# Mutating a minibinder against a family 43 glycosyl hydrolase

The starting design is an 86-residue minibinder that lays its first strand alongside a strand of its target, a family 43 glycosyl hydrolase. Two more strands and a helix cover the largely hydrophobic surface nearby.

Target sequence: MPFIAKMTDDLLEFAEAPKEIEILDENGELLLAGDTDRRFFEASWMHRYKEKYYFSYSTGDTHFICYAIGDTPYGPFTYGGKILEPVVGWTSHHSICKVGDAWYLFYHDSSLSKGVTHLRSVKVTELHHLEDGSIKTIAPYSK

Starting design: QEYYLILSPKGEAILFKFDKDEITPIFAFSISSSSSSSEEDFKKIFEKFKENYKDEIKEALELLKKGSFLLLKIKFDDDIIYFIFN

Here is the predicted structure of the unmutated complex.
Amino acid sequence: MPFIAKMTDDLLEFAEAPKEIEILDENGELLLAGDTDRRFFEASWMHRYKEKYYFSYSTGDTHFICYAIGDTPYGPFTYGGKILEPVVGWTSHHSICKVGDAWYLFYHDSSLSKGVTHLRSVKVTELHHLEDGSIKTIAPYSK
Amino acid sequence: QEYYLILSPKGEAILFKFDKDEITPIFAFSISSSSSSSEEDFKKIFEKFKENYKDEIKEALELLKKGSFLLLKIKFDDDIIYFIFN
Repeated sequence: MPFIAKMTDDLLEFAEAPKEIEILDENGELLLAGDTDRRFFEASWMHRYKEKYYFSYSTGDTHFICYAIGDTPYGPFTYGGKILEPVVGWTSHHSICKVGDAWYLFYHDSSLSKGVTHLRSVKVTELHHLEDGSIKTIAPYSK
Repeated sequence: QEYYLILSPKGEAILFKFDKDEITPIFAFSISSSSSSSEEDFKKIFEKFKENYKDEIKEALELLKKGSFLLLKIKFDDDIIYFIFN
């Protein structure tokens, strides 16, 4: 699991001891490492929407981008769902940002290189938060 | 405003600026690491990051002082993708 630490204002030191980020399932239990469709593998991201913290990440070999929701930057975060279904080839990294009044997901795939994973294309799509705070799952571009 | 670093066992890191309702990415990097499970291991990875990217850190600090431009640098294996936020 990743760690999070507040930094000094000069960005050169930890201002506190690093803390491990935890992801909980719907029952408040730690997500099992064997849950390969939902567990953290890599590519940490965080954004804030309506006073909640959204920790998003890649599941690795199963190629999902997932999110979990917490009340503080430190969590614990409760698993919320899938942001992105598997792309052509391999994806692991993403970003989520607000531009104007809309939210966007940036991700990469190998669609233009016909699945060659080291030849990547960056994709952008609109991301939608639903009324209950969940994120609508996105199907990646087919092209 | 506050700054937070998220660092993974694989040596992937991302630095964020937290300002009220906004979280703005500042810098992302990856340093080759086997696996990191202790606070001491993460501190060592961060020291290597500072040595490897000190010019980029200085540039990011200067941009933050200006308040107008934020550079997001995302590394995907051999690729580096830059996003500029205003």

The binder's Tyr3, Leu5 and Leu7 form backbone hydrogen bonds with the target's Met7, Ala5 and Phe3. Its second and third strands cover target Trp45 and Met46, while its helix rests on target Leu11, Leu12 and Phe14. All structures and binding effects here are computed, not measured. Each design builds on the baseline, the best one so far.

## I23E, F46L and L61R

How do I23E, F46L and L61R affect the favourability of binding? It is predicted to drop sharply.

The binder's Ile23 originally sits against target Met46 and Tyr53, Phe46 against target Met7 and Phe14, and Leu61 against target Leu11. The mutant has no reliable pose. Putting charges into two hydrophobic contacts is a plausible cause, though no mutation is tested alone.

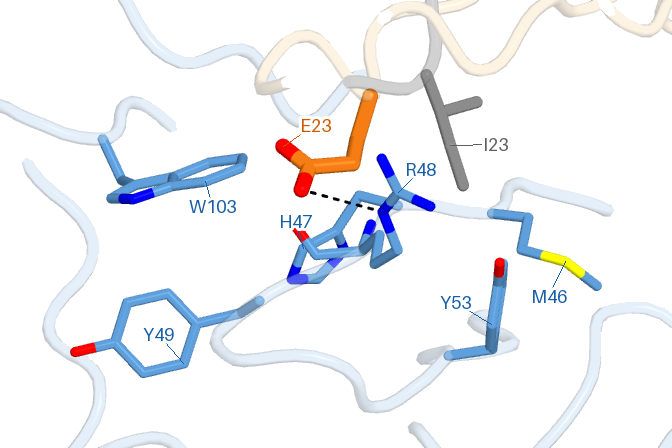
I23E near target Met46, His47, Arg48 and Tyr53, with the old side chain gray, the new one orange and target residues blue. Only one of the repeated predictions is pictured each time, with dashes for its possible hydrogen bonds; a bond that most other predictions lack is treated as absent in the text.

## F46E and K75A

What do F46E and K75A do to complex formation? They are predicted to favour it, and this design becomes the baseline.

Binder Glu46 gives up the phenylalanine's contacts with target Met7 and Leu12 but hydrogen-bonds to the backbone of target Phe14, despite the like charge of target Glu13 nearby. K75A removes a glancing contact with target His93. Either mutation could be responsible.

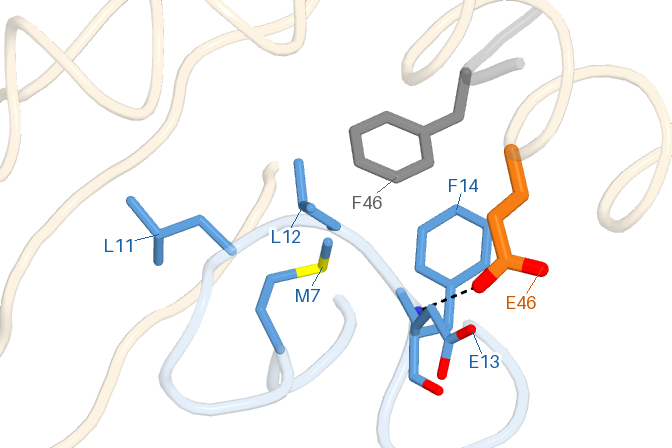
F46E beside target Met7, Leu12, Glu13 and Phe14.

## I6L and L7I

If we make I6L and L7I, do we lose affinity? No, predicted affinity is kept, and the baseline stays.

Binder residue 6 shifts from target Ile4 and Met46 toward Trp45 and Phe55. Binder Ile7 keeps the backbone bond to target Phe3 and adds side-chain packing. The preserved strand pairing may matter more than the branching of these side chains.

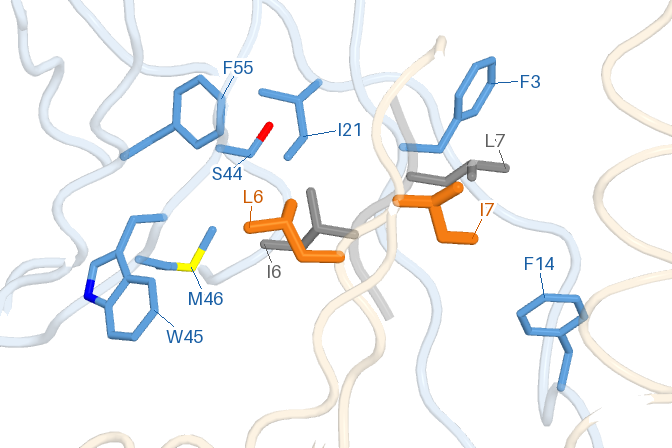
I6L and L7I among target Phe3, Phe14, Trp45 and Phe55.

## S8N and F49M

Does the variant with S8N and F49M hold on as well as before? Yes, and in the model even better, so both mutations carry forward.

Binder Asn8 still touches target Phe40, and binder Met49 still touches target Met7 and Leu12. Neighbours adjust, with binder Phe42 reaching target Phe14, but the contacts offer no clear explanation.

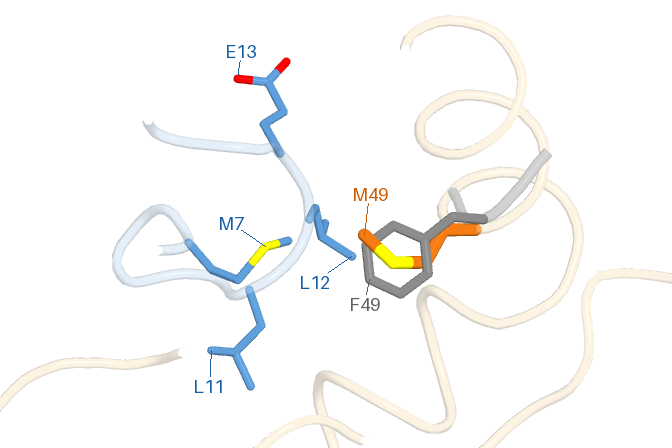
F49M next to target Met7 and Leu12.

## P25A, I74P and F85Y

Are P25A, I74P and F85Y bad news for binding? They are predicted to be neither good nor bad, and are not kept.

Binder Ala25 meets target Trp45 as the proline does. Binder positions 74 and 85 have no stable partner before or after, which fits the lack of change.

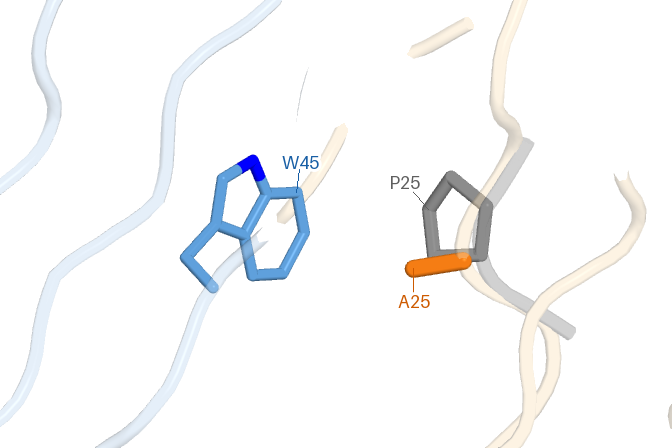
P25A against target Trp45.

## D19P and I57V

Would D19P and I57V cost the binder its grip? Yes, its modelled grip loosens greatly.

Shortening binder Ile57 to valine keeps target Leu11 in reach but loses Leu12. Binder Pro19 only grazes target Arg48, though proline could strain its loop. Lost helix packing, a constrained backbone or both may be at fault.

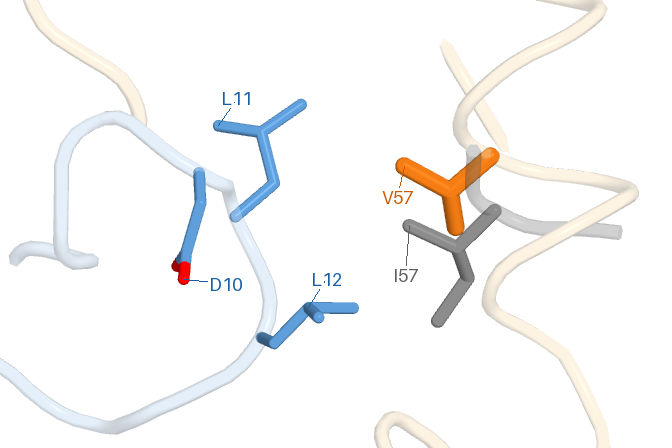
I57V beside target Asp10, Leu11 and Leu12.

## E2A, I6A and L15H

How does the favourability of binding respond to E2A, I6A and L15H? The prediction falls steeply.

Binder Glu2 loses its salt bridge to target Lys6, Ile6 its packing against target Ile4 and Met46, and Leu15 its hold on target Met7 and Leu11. The binder adopts a different pose, probably because several anchors vanish together.

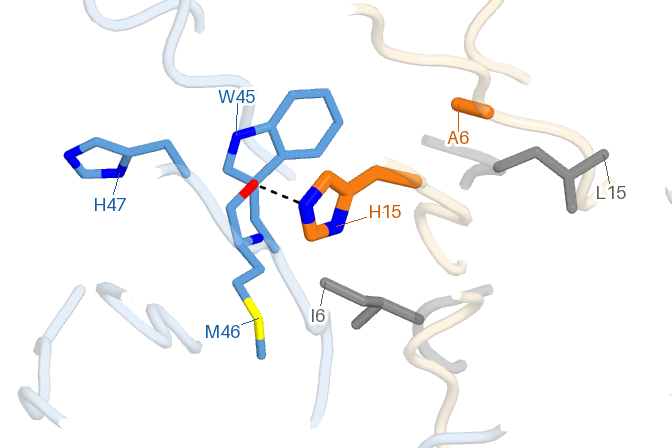
I6A and L15H near target Trp45, Met46 and His47, with the old binder laid onto the new pose.

## Y4W and I23W

What should we expect of complex formation with Y4W and I23W? It is predicted to be essentially unaffected, so the baseline stands.

Binder Trp4 covers much the same patch as tyrosine, including target Pro73 and Tyr74. Binder Trp23 keeps the isoleucine's partners and adds a hydrogen bond to the backbone of target Met46. Both sites seem to have room for bulk, with no net reward.

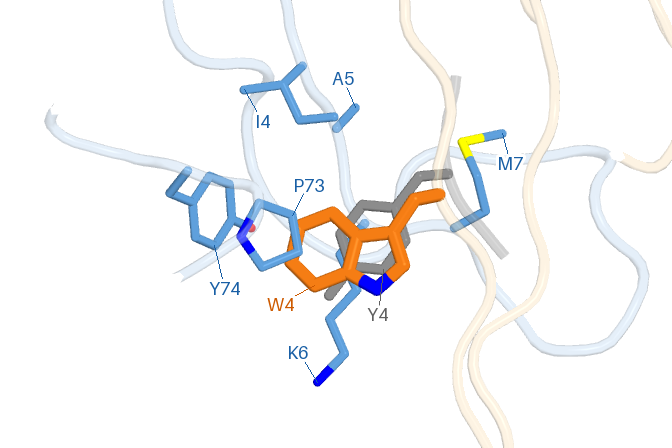
Y4W among target Ile4, Lys6, Pro73 and Tyr74.

## E2K and P25V

Do we lose affinity with E2K and P25V? Yes, predicted affinity falls a long way.

Binder Lys2 puts a positive charge beside target Lys6, replacing a salt bridge with likely repulsion. Binder Val25 still touches target Trp45, although binder Phe16 no longer does. The charge reversal is the more obvious suspect, but it is not isolated.

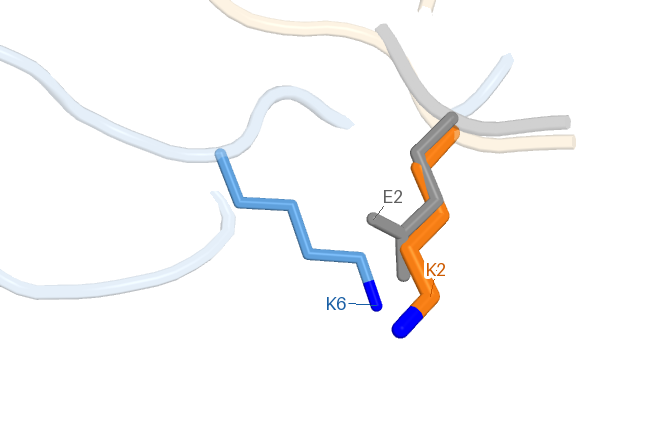
E2K beside target Lys6.

## E46L and Y82L

With E46L and Y82L, does the binder hold on as well? Yes, about as well in the model, and neither is adopted.

Binder Leu46 still lies against target Glu13 and Phe14 but loses the hydrogen bond, suggesting that this bond is dispensable. Y82L removes contacts with target Ser95 and Val122, also without apparent cost.

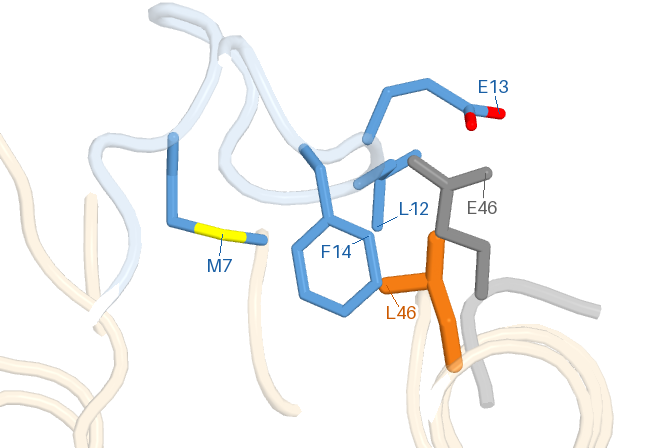
E46L near target Glu13 and Phe14.

## E2W, I57F and I81Y

Do E2W, I57F and I81Y spell bad news? Yes, very bad news for predicted binding.

Aromatic rings replace binder Glu2, which pairs with target Lys6, Ile57, which rests on target Leu11 and Leu12, and Ile81, which meets target His93. No trustworthy pose emerges, so a lost charge pair and crowding remain guesses.

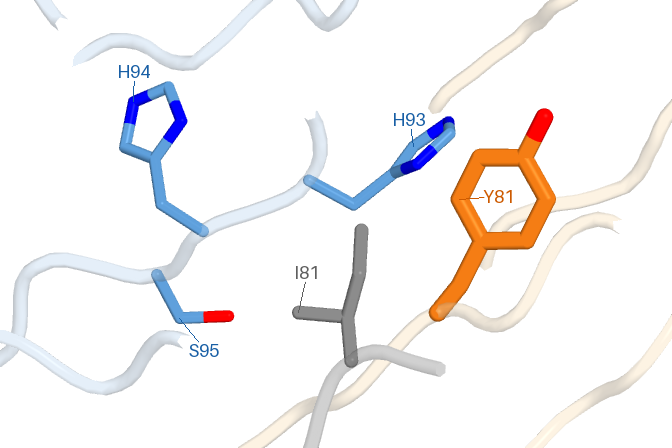
I81Y near target His93, His94 and Ser95.

## S36L, I74P and D78L

Would a variant with S36L, I74P and D78L lose grip? No, its grip is expected to tighten, and it becomes the baseline.

Binder Leu36 reaches target Phe3, where serine makes no lasting contact. Binder Pro74 just brushes target Val122, and binder Leu78 keeps its backbone hydrogen bond to target Arg120. The new hydrophobic contact may help, but the credit belongs to the set.

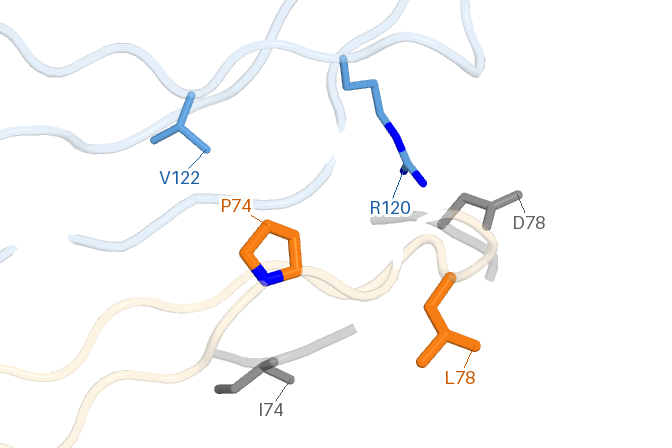
D78L and I74P near target Arg120 and Val122.

## P74F and I80W

How do P74F and I80W change the favourability of binding? It is computed to stay level, leaving the baseline in place.

Binder Phe74 loses the faint contact with target Val122. Binder Trp80 stays against target His93 and adds a hydrogen bond to it, with no evident net benefit.

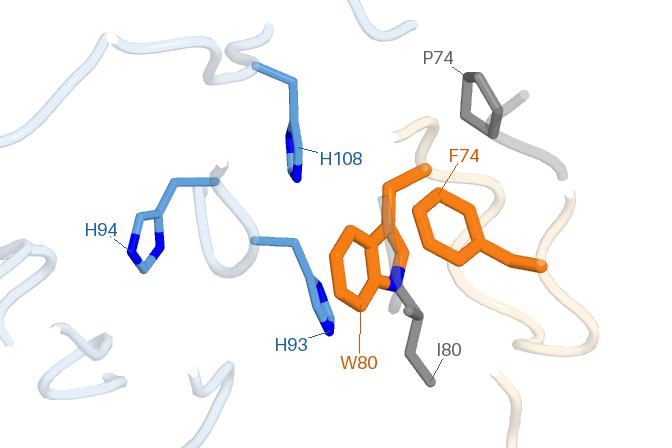
I80W and P74F near target His93, His94 and His108, with the old binder laid onto the new pose.

## Y4Q and K54R

What happens to complex formation with Y4Q and K54R? Little change is predicted, and neither is kept.

Binder Gln4 loses the ring's contact with target Pro73 but hydrogen-bonds to target Tyr74 and the Lys6 backbone, perhaps an even trade. Binder Arg54 leans on target Leu12 just as lysine does.

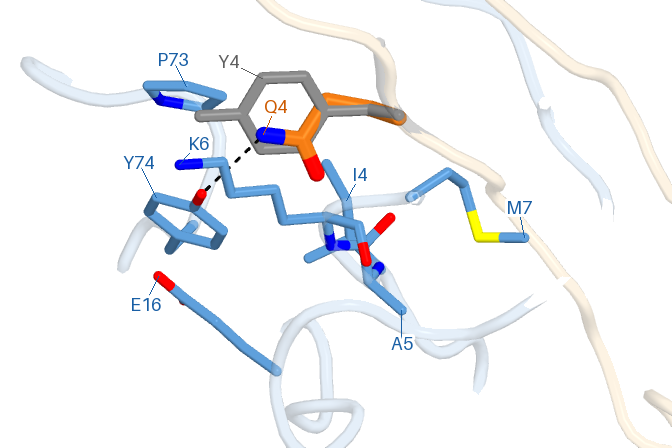
Y4Q among target Ile4, Lys6, Pro73 and Tyr74.

## I14L, D77F and F85Y

If we make I14L, D77F and F85Y, does affinity suffer? No, predicted affinity holds, as does the baseline.

Binder Leu14 stays on target Trp45, where binder Phe77 joins it. Binder residue 85 moves from target Cys97 and Phe106 to His93. The binder's tail seems to exchange one set of contacts for a comparable one.

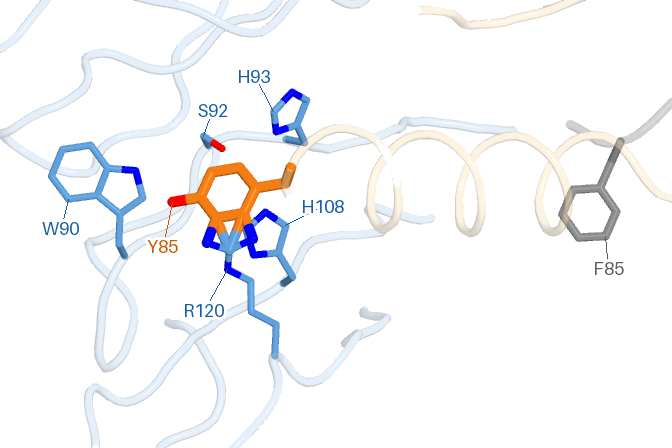
F85Y near target Trp90, His93 and His108, with the old binder laid onto the new pose.

## Y4Q, I6L and F85Y

Does the binder hold on as well with Y4Q, I6L and F85Y? Yes, about equally by prediction, so nothing carries forward.

Binder Gln4 again swaps some packing for hydrogen bonds, and binder Leu6 again reaches target Trp45 and Phe55. Binder Tyr85 lets go of target Cys97 and Phe106, suggesting that those contacts contribute little.

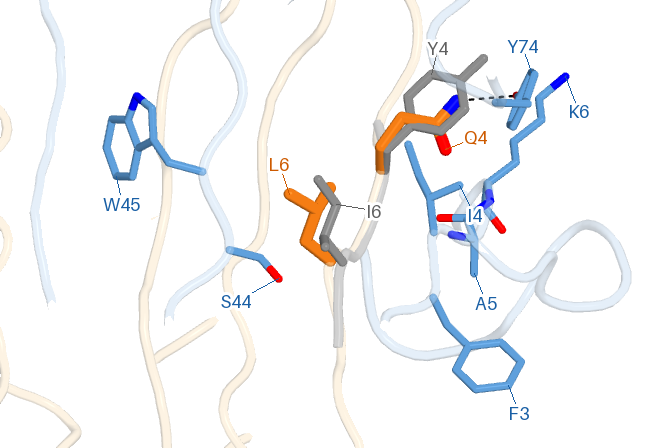
Y4Q and I6L beside target Ile4, Lys6, Trp45 and Tyr74.

## K10M, E12I and F18H

Is the combination of K10M, E12I and F18H bad news? It is neutral for predicted binding, and the baseline remains.

Binder Met10 leaves target Phe41 and Glu42. Binder Ile12 loses hydrogen bonds to target Ala43 and His93, but also removes a like charge near target Glu42. Binder His18 trades contact with target Met46 for a hydrogen bond to target Tyr53. Gains and losses may cancel.

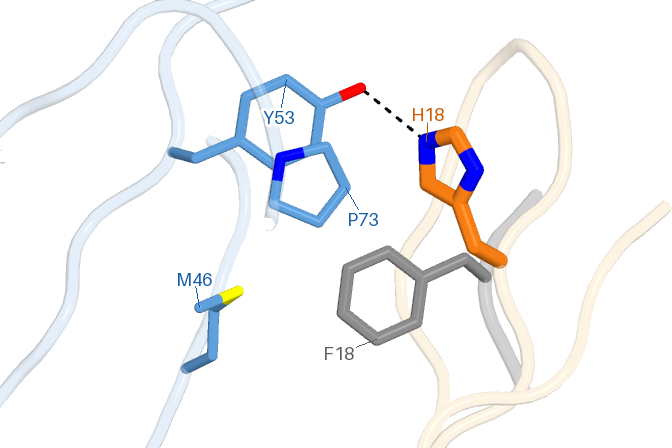
F18H among target Met46, Tyr53 and Pro73.

## L36Y, E46I and P74I

Would L36Y, E46I and P74I loosen the grip? No, the modelled grip stays about the same, and they are set aside.

Binder Tyr36 only skims target Phe3, Ile46 touches target Glu13 and Phe14 without a hydrogen bond, and Ile74 finds no stable partner. None of these binder positions appears to require one particular side chain.

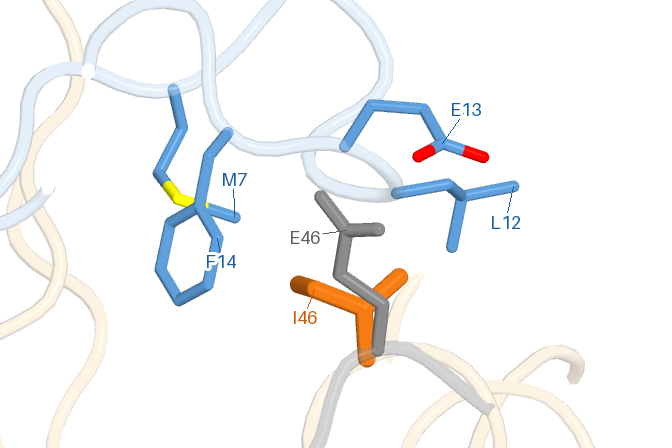
E46I beside target Glu13 and Phe14.

## What this target wants

The best design carries S8N, S36L, F46E, F49M, I74P, K75A and D78L. It has a confidently modelled interface and is predicted to bind far better than the start.

Final design: QEYYLILNPKGEAILFKFDKDEITPIFAFSISSSSLSSEEDFKKIEEKMKENYKDEIKEALELLKKGSFLLLKPAFDLDIIYFIFN

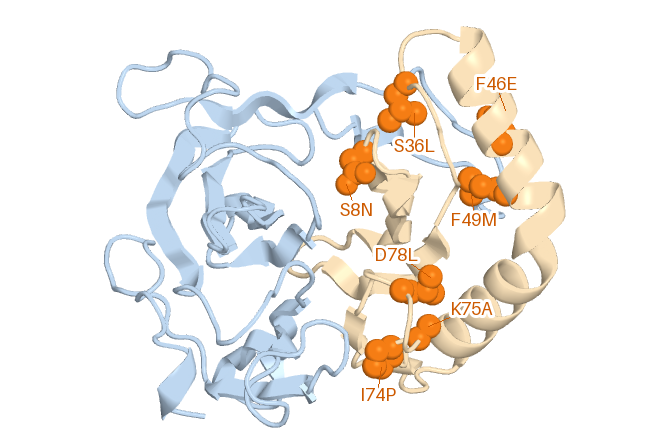
The final complex, with the target pale blue, the binder pale orange and side chains that differ from the start as orange spheres.

The predictions favour a binder that pairs with the target's first strand through positions 3, 5 and 7 and surrounds that pairing with hydrophobic packing. That means isoleucine or leucine at binder positions 6 and 14, a large nonpolar residue at 23, and aliphatic side chains at 15, 57 and 61 around target Leu11. Glutamate at binder position 2 looks worth keeping opposite target Lys6, since every design replacing it fares much worse, though always alongside other mutations.

Elsewhere there is latitude. Binder position 4 accepts tyrosine, tryptophan or glutamine, position 46 accepts glutamate, leucine or isoleucine, and positions 74 and 85 are forgiving. Extra hydrogen bonds do not reliably help. The predictions argue against combinations that put charges into hydrophobic contacts, trim the nonpolar anchors, load binder positions 57 and 81 with aromatics, or face target Lys6 with another positive charge.